The target is a dinitrogenase iron-molybdenum cofactor biosynthesis domain-containing protein from the FCB group: MNKKIAIPTTNGILCAHFGHCEKFTLYEIAEGKIIKEEFITPPPHEPGSYPAFLKAQGCNAIIAGGMGSRAQQLFAQNNIEVIVGLNSDNPKKLVETYISEGLESGANLCDH

The starting design is a 77-residue helical minibinder: SKKELEEMVKYNLRNVEKLEKIAKKGNVTPEQKKRIIEEAKKMRKEVYRLRDRRGSLKELDNLAHKIEDLLIEFFLQ

Predicted complex (target, then binder):
Amino acid sequence: MNKKIAIPTTNGILCAHFGHCEKFTLYEIAEGKIIKEEFITPPPHEPGSYPAFLKAQGCNAIIAGGMGSRAQQLFAQNNIEVIVGLNSDNPKKLVETYISEGLESGANLCDH
Amino acid sequence: SKKELEEMVKYNLRNVEKLEKIAKKGNVTPEQKKRIIEEAKKMRKEVYRLRDRRGSLKELDNLAHKIEDLLIEFFLQ
Repeated sequence: MNKKIAIPTTNGILCAHFGHCEKFTLYEIAEGKIIKEEFITPPPHEPGSYPAFLKAQGCNAIIAGGMGSRAQQLFAQNNIEVIVGLNSDNPKKLVETYISEGLESGANLCDH
Repeated sequence: SKKELEEMVKYNLRNVEKLEKIAKKGNVTPEQKKRIIEEAKKMRKEVYRLRDRRGSLKELDNLAHKIEDLLIEFFLQ
């Protein structure tokens, strides 16, 4: 039901690179709406450490400007969806676009 | 910005140093060691080229992806 989305941010905007960010901004989403925003400081970055860290925070997705294929595999192994290529650096707009595209994709599941 | 470029250069160089440590002290085969050393030399040269030519954040970000993927290959298997 609820989904938690991580966005790597520095100075309140999407980081140029997800592995070099000041914080993760986390958005909790319910019923197509953002219901909570929080900021967490990640541990010192080691290669591959963020998928496990974000899984421990209950994250279901990460939005980043780009990501290497091996890093994407590690996120997928931790059940974290990776979204890249969105056209904004504003964290809230990125999440709102993600919500809107999910609604447009027909992720509406019936009891079938 | 120029500040963001300098930070990305430092970030990439730190990751290249991690590759060099893996080659020296890591649990890698001789063939893996040779590959890591060769790739680290290429990557370090490319970081300096982008720094000296005032490369874009996108170019440095793309290089960061490549360096990180190589680190993940040998650090985490």

The site comprises three target loops (Ala16 to His20, His45 to Gly48, and Gly66 to Gly68) and a helix bearing Ser69, Arg70, Ala71 and Leu74. The binder met it with helices 1 and 3. All structures and binding outcomes here were computed, not measured. Each mutant was built on and compared with the best design so far, the parent.

Asp61Ser changed a helix 3 residue that hydrogen-bonded to target His17. The prediction marked it as probably a better binder, and it became the parent. Serine settled against target Ala16, while binder Tyr11 gained a hydrogen bond to His17. A small, neutral side chain may fit more easily beside this loop.

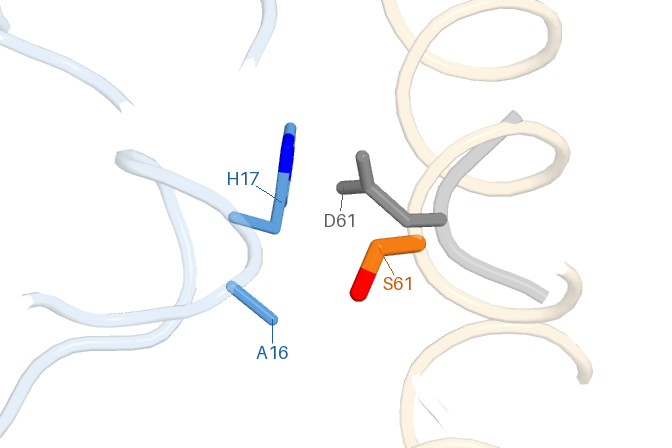
Asp61Ser beside target Ala16 and His17, with the old side chain gray, the new one orange and target residues blue. Only one of the repeated predictions is pictured each time, with dashes for its possible hydrogen bonds; the text counts only contacts that most of the models share.

Tyr11Gln/Leu57Arg/Glu68Asp/Leu71Glu replaced residues touching, respectively, the target's His17, Gly19, His20 and His45; Ala16; Phe18 and His45; and Pro47. In silico, affinity fell far below the parent's. No reliable pose emerged. Trading a ring and two leucines for polar groups probably removed useful packing.

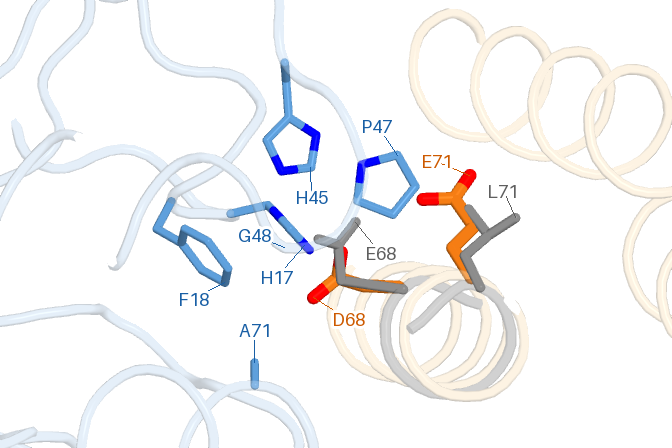
Glu68Asp and Leu71Glu near target His17, Phe18, His45 and Pro47.

In Met8Leu/His65Asn, the methionine had rested on target His20, and the histidine on target His17, Gly66 and Met67. The target was predicted to find this mutant a tighter partner, and both mutations were kept. Leu8 only grazed the first loop, while Asn65 retained the hydrogen bond to His17 and contact with Met67. Binder Ser61 now bonded to the Ala16 backbone, so the pair may have let helix 3 seat better.

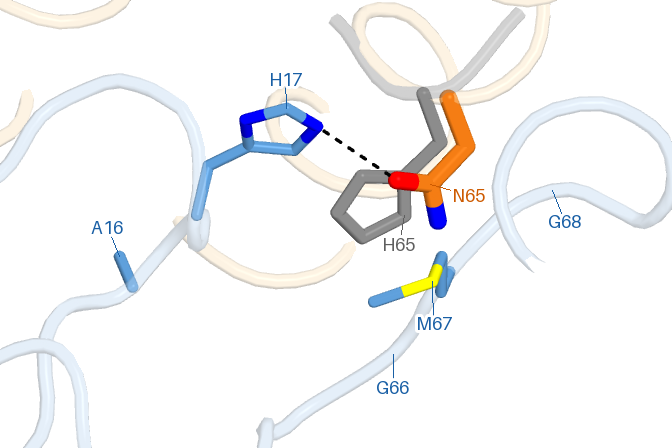
His65Asn among target His17, Gly66, Met67 and Gly68.

Leu8Gly/Ala64Ile/Glu68Tyr/Asp69Leu altered that leucine, an alanine against target His17, the glutamate bonded to target His45, and an aspartate bonded to the backbone of target Ser69, Arg70 and Ala71. It came out as probably a far worse binder, with no dependable pose. Leucine cannot accept hydrogen bonds from a helix's exposed amides as aspartate can, though crowding at 64 and 68 could also be responsible.

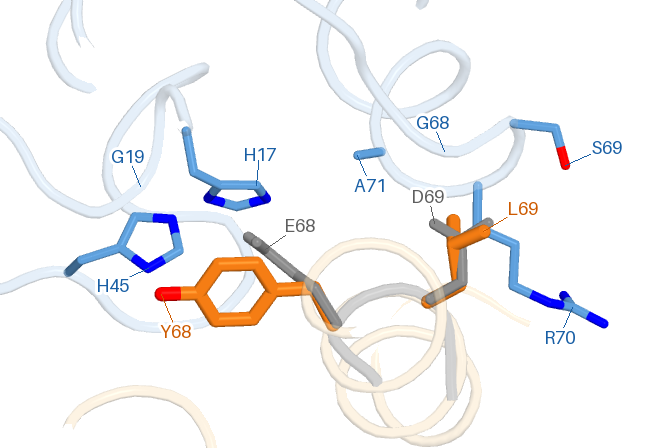
Glu68Tyr and Asp69Leu, laid onto the parent's pose, near target His45, Ser69, Arg70 and Ala71.

Glu7Asp/Leu8Met/Tyr11Phe/Phe75Tyr changed two residues skimming the first target loop, the tyrosine lying across it, and a ring on target Pro47. Computed affinity was on par with the parent's, and the parent stayed. Phe11 covered target His17, Gly19, His20 and His45 without a hydroxyl, suggesting that the ring mattered most. Tyr75 added a hydrogen bond to target Glu46 without net benefit.

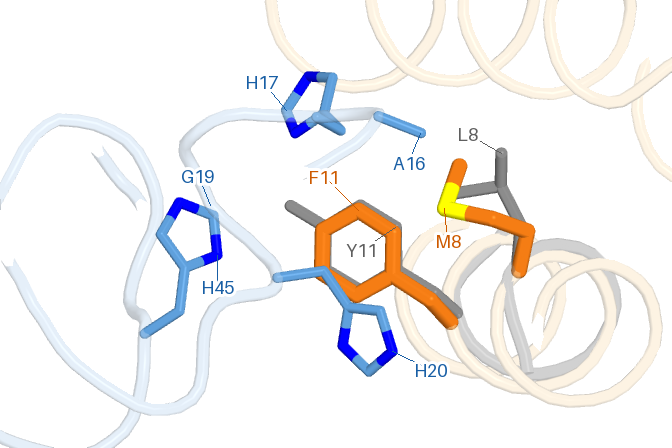
Tyr11Phe and Leu8Met near target His17, Gly19, His20 and His45.

Glu7Asp/Tyr11Trp/Glu73Leu revisited positions 7 and 11 and removed a salt bridge to target Arg70. The modelling made this a tighter partner, and it became the parent. Trp11 lay on target Gly19, His20 and His45, Leu73 leaned on Arg70, and Asp7 remained peripheral. A broad indole suits histidine rings and exposed glycine backbone, and leucine suits arginine's aliphatic stem, so either could have helped.

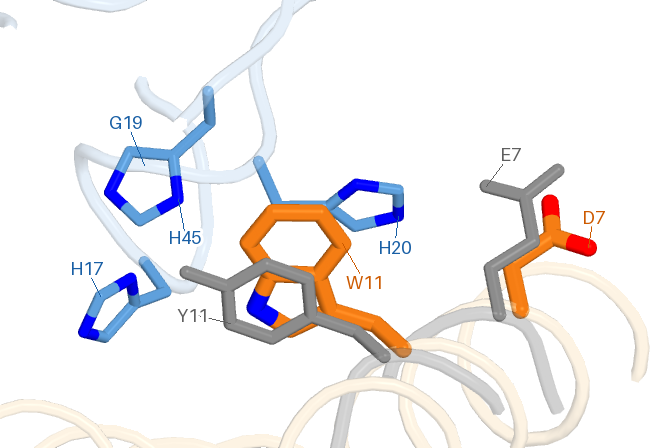
Tyr11Trp and Glu7Asp near target Gly19, His20 and His45.

Leu8Lys/Asn65His/Glu68Pro replaced the peripheral leucine and the residues hydrogen-bonded to target His17 and His45. The prediction was a far worse binder, and no trustworthy pose was found. Proline is the likeliest cause, since it would both disrupt helix 3 and forfeit the His45 bond.

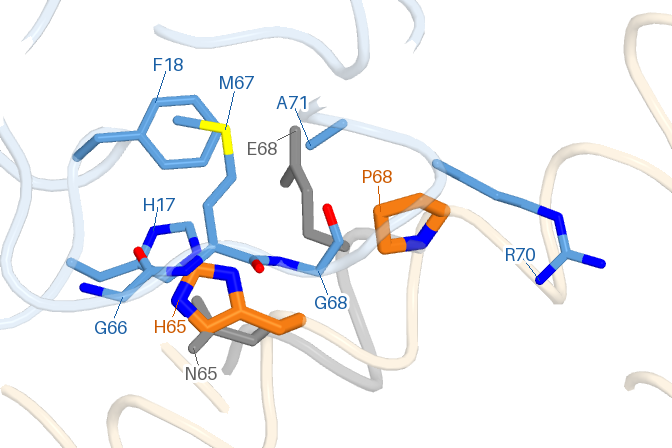
Glu68Pro and Asn65His, laid onto the parent's pose, near target His17, Phe18 and Met67.

Trp11Tyr/Asn65Gln/Glu68Phe/Ile72Tyr changed the indole, the same two hydrogen-bonding residues, and an isoleucine nestled against target Arg70, Ala71 and Leu74. Modelled affinity dropped steeply, and the placement was uncertain. Rings at 68 and 72, a helical turn apart, may have been too bulky for the centre of the interface.

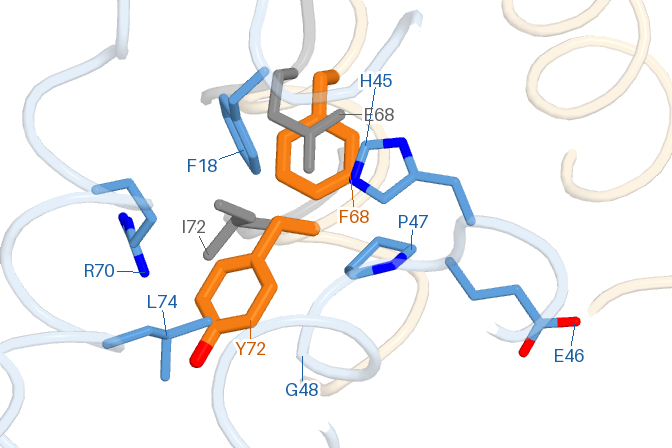
Ile72Tyr and Glu68Phe near target Phe18, His45, Pro47, Arg70 and Leu74.

Glu38Arg reversed a charge on helix 2, where the glutamate had no stable target contact. The target was predicted to find it an unchanged partner, and it was not kept. Arginine also stayed clear of the site.

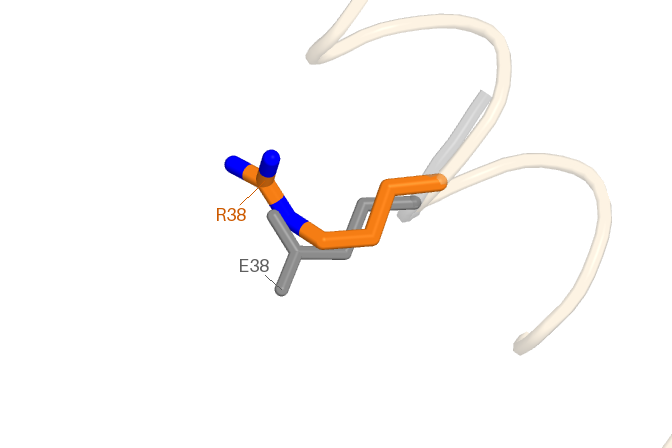
Glu38Arg, with no target residue close enough to draw.

Asn15Gln/Lys33Arg/Asn62His/Phe75Ala changed three residues without persistent target contacts, along with the ring on target Pro47. It was computed to be a better binder and became the parent. Ala75 still touched Pro47, Gln15 brushed target His45, and binder Trp11 reached target His17. The ring at 75 seemed dispensable, but the contacts do not clearly explain the gain.

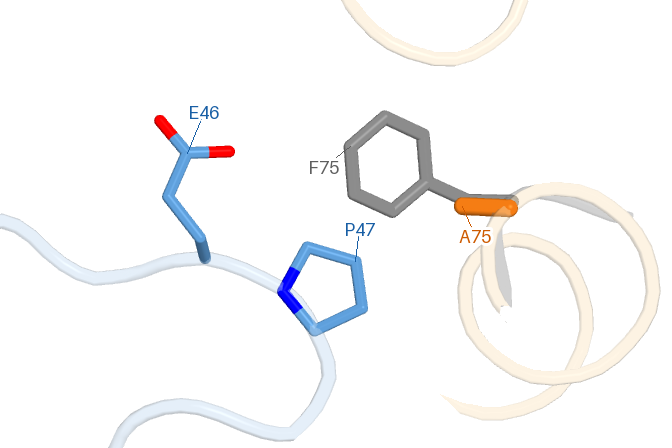
Phe75Ala beside target Glu46 and Pro47.

Asn65Gln lengthened the amide bonded to target His17. In silico, affinity matched the parent's, so asparagine stayed. Glutamine lost that bond but lay against target Gly66 and Met67, perhaps an even trade.

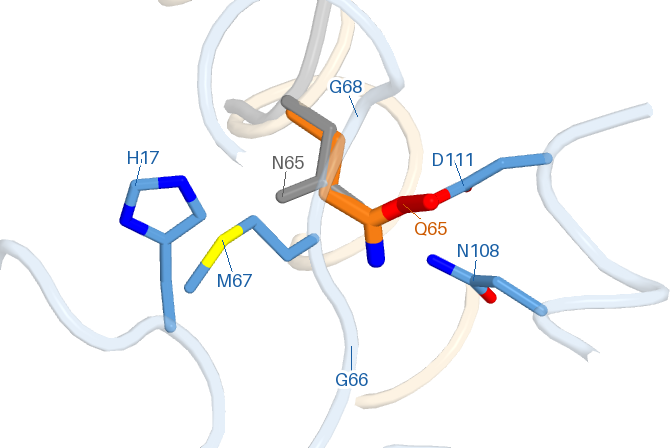
Asn65Gln near target His17, Gly66, Met67 and Gly68.

Arg14Lys replaced a helix 1 residue that just reached target His20. The predicted grip was unchanged, and arginine was retained. Lysine made no lasting contact, suggesting that the original one contributed little.

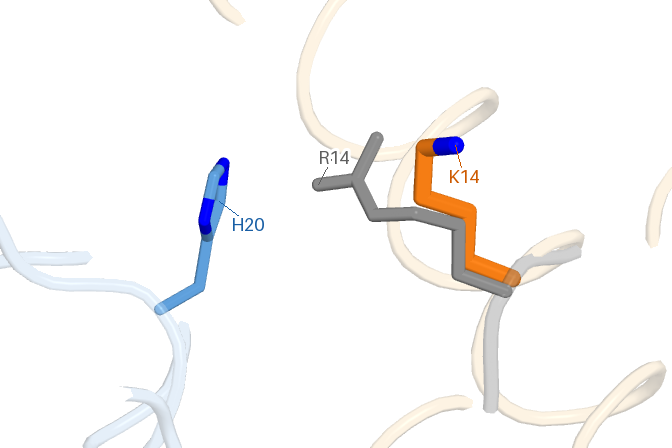
Arg14Lys near target His20.

Val9Ala/Glu68Asp trimmed a non-contacting valine and the glutamate touching target Phe18 and His45. This was probably a better binder by the calculation, and both mutations were carried forward. Asp68 kept the His45 hydrogen bond and packed on target His17, while binder Asn65 gained a bond to the target Met67 backbone. The shorter acid may have let helix 3 sit closer, though Ala9 could have contributed. The earlier loss involving Glu68Asp thus probably came from the accompanying mutations.

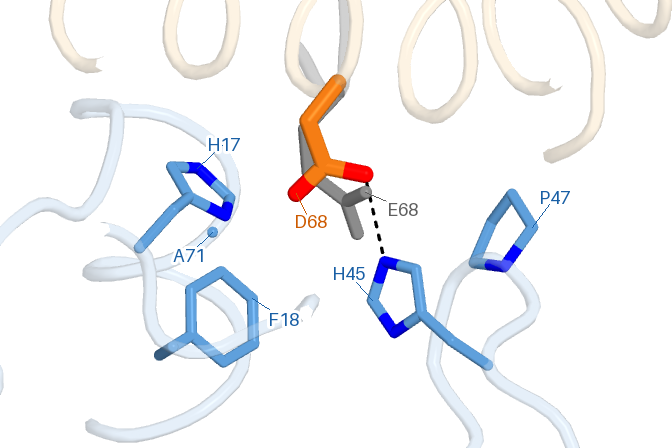
Glu68Asp near target His17, Phe18 and His45.

Ser61Asp/Leu73Glu/Ala75Tyr changed residues on target Ala16, Arg70 and Pro47, respectively. Computed affinity declined, and the parent stayed. Asp61 bonded to target His17, Glu73 restored the salt bridge and Tyr75 bonded to target Glu46. However, backbone hydrogen bonds from binder Lys18, Ser61 and Asn65 disappeared, and these may have been worth more than the new side-chain pairings.

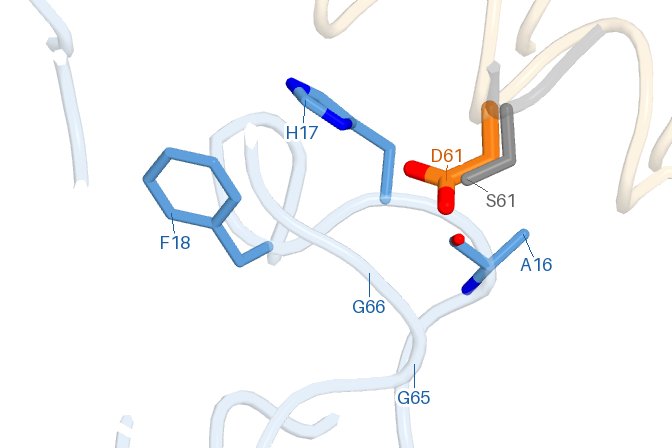
Ser61Asp near target Ala16, His17 and Gly66.

Asn65Asp/Asp69Ser/Leu73Phe/Leu76Ala altered the amide bonded to target His17 and Met67, the aspartate capping the target helix, and leucines on target Arg70 and on Pro47 and Leu74. The target was predicted to find this a much looser partner. Asp65 and Phe73 preserved their predecessors' contacts, but binder Ser69 lost the backbone bonds and Ala76 lost touch with the target. Those losses probably drove the decline.

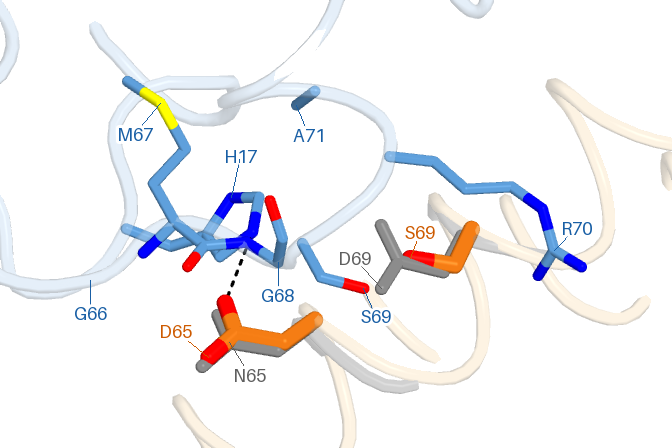
Asn65Asp and Asp69Ser near target His17, Met67, Ser69, Arg70 and Ala71.

Asp69Glu lengthened the capping residue alone. It was predicted to be a worse binder and was set aside. Glutamate gained a salt bridge to target Arg70 but lost the bond to the Ala71 backbone, and binder Asp68 and Ile72 each shed a contact. The cap apparently depends on aspartate's reach as well as its charge.

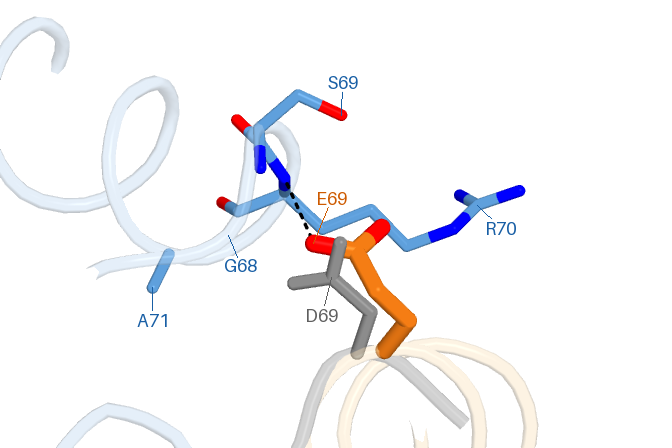
Asp69Glu beside target Gly68, Ser69, Arg70 and Ala71.

Leu57Trp/Asp68Pro/Ile72Val/Leu73Met changed residues touching, respectively, the target's Ala16; His17 and His45; Pro47, Arg70, Ala71 and Leu74; and Arg70. Modelled affinity fell far below the parent's, with no credible pose. A mid-helix proline was again the chief suspect, although it was never tested alone.

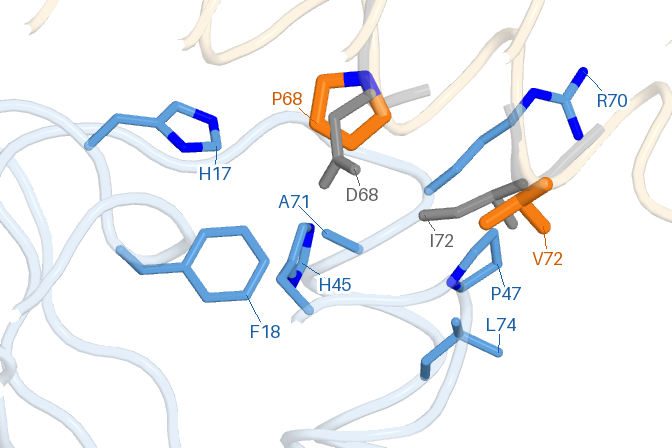
Ile72Val and Asp68Pro, laid onto the parent's pose, near target His17, His45, Pro47 and Leu74.

The best design overall was the Val9Ala/Glu68Asp mutant, which had a confidently modelled interface and was predicted to bind far better than the start: SKKELEDLAKWNLRQVEKLEKIAKKGNVTPEQRKRIIEEAKKMRKEVYRLRDRRGSLKELSHLANKIDDLLILFALQ

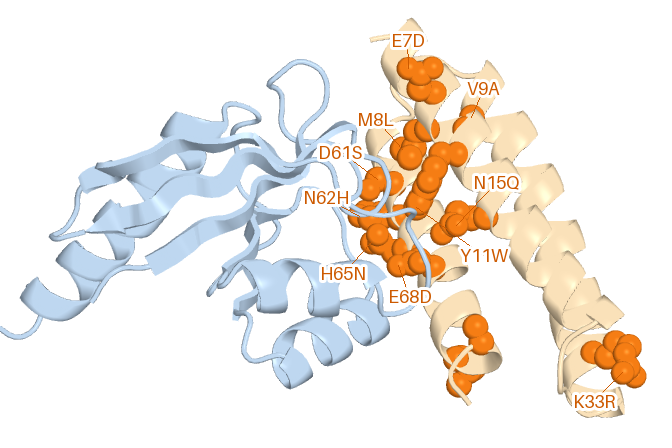
The final complex, with the target pale blue, the binder pale orange and side chains that differ from the start as orange spheres.

For this target, the predictions favor compact polar residues along helix 3. Asp69 caps the target helix, Ser61 and Asn65 bond to loop backbone, and Asp68 bonds to target His45, with glutamine also tolerated at 65. Around them, the best design placed Trp11 across the target histidines, Leu57 on target Ala16, Ala64 on target His17, and Ile72, Leu73, Ala75 and Leu76 against the surface running from target Pro47 to Arg70 and Leu74. Binder Lys18 held the target's His45 backbone and Glu46.

The predictions argue against replacing Asp69 or trading backbone hydrogen bonds for salt bridges. Proline at 68, rings at 68 or 72, and loss of the ring at 11 also look best avoided, though each was seen only alongside other mutations.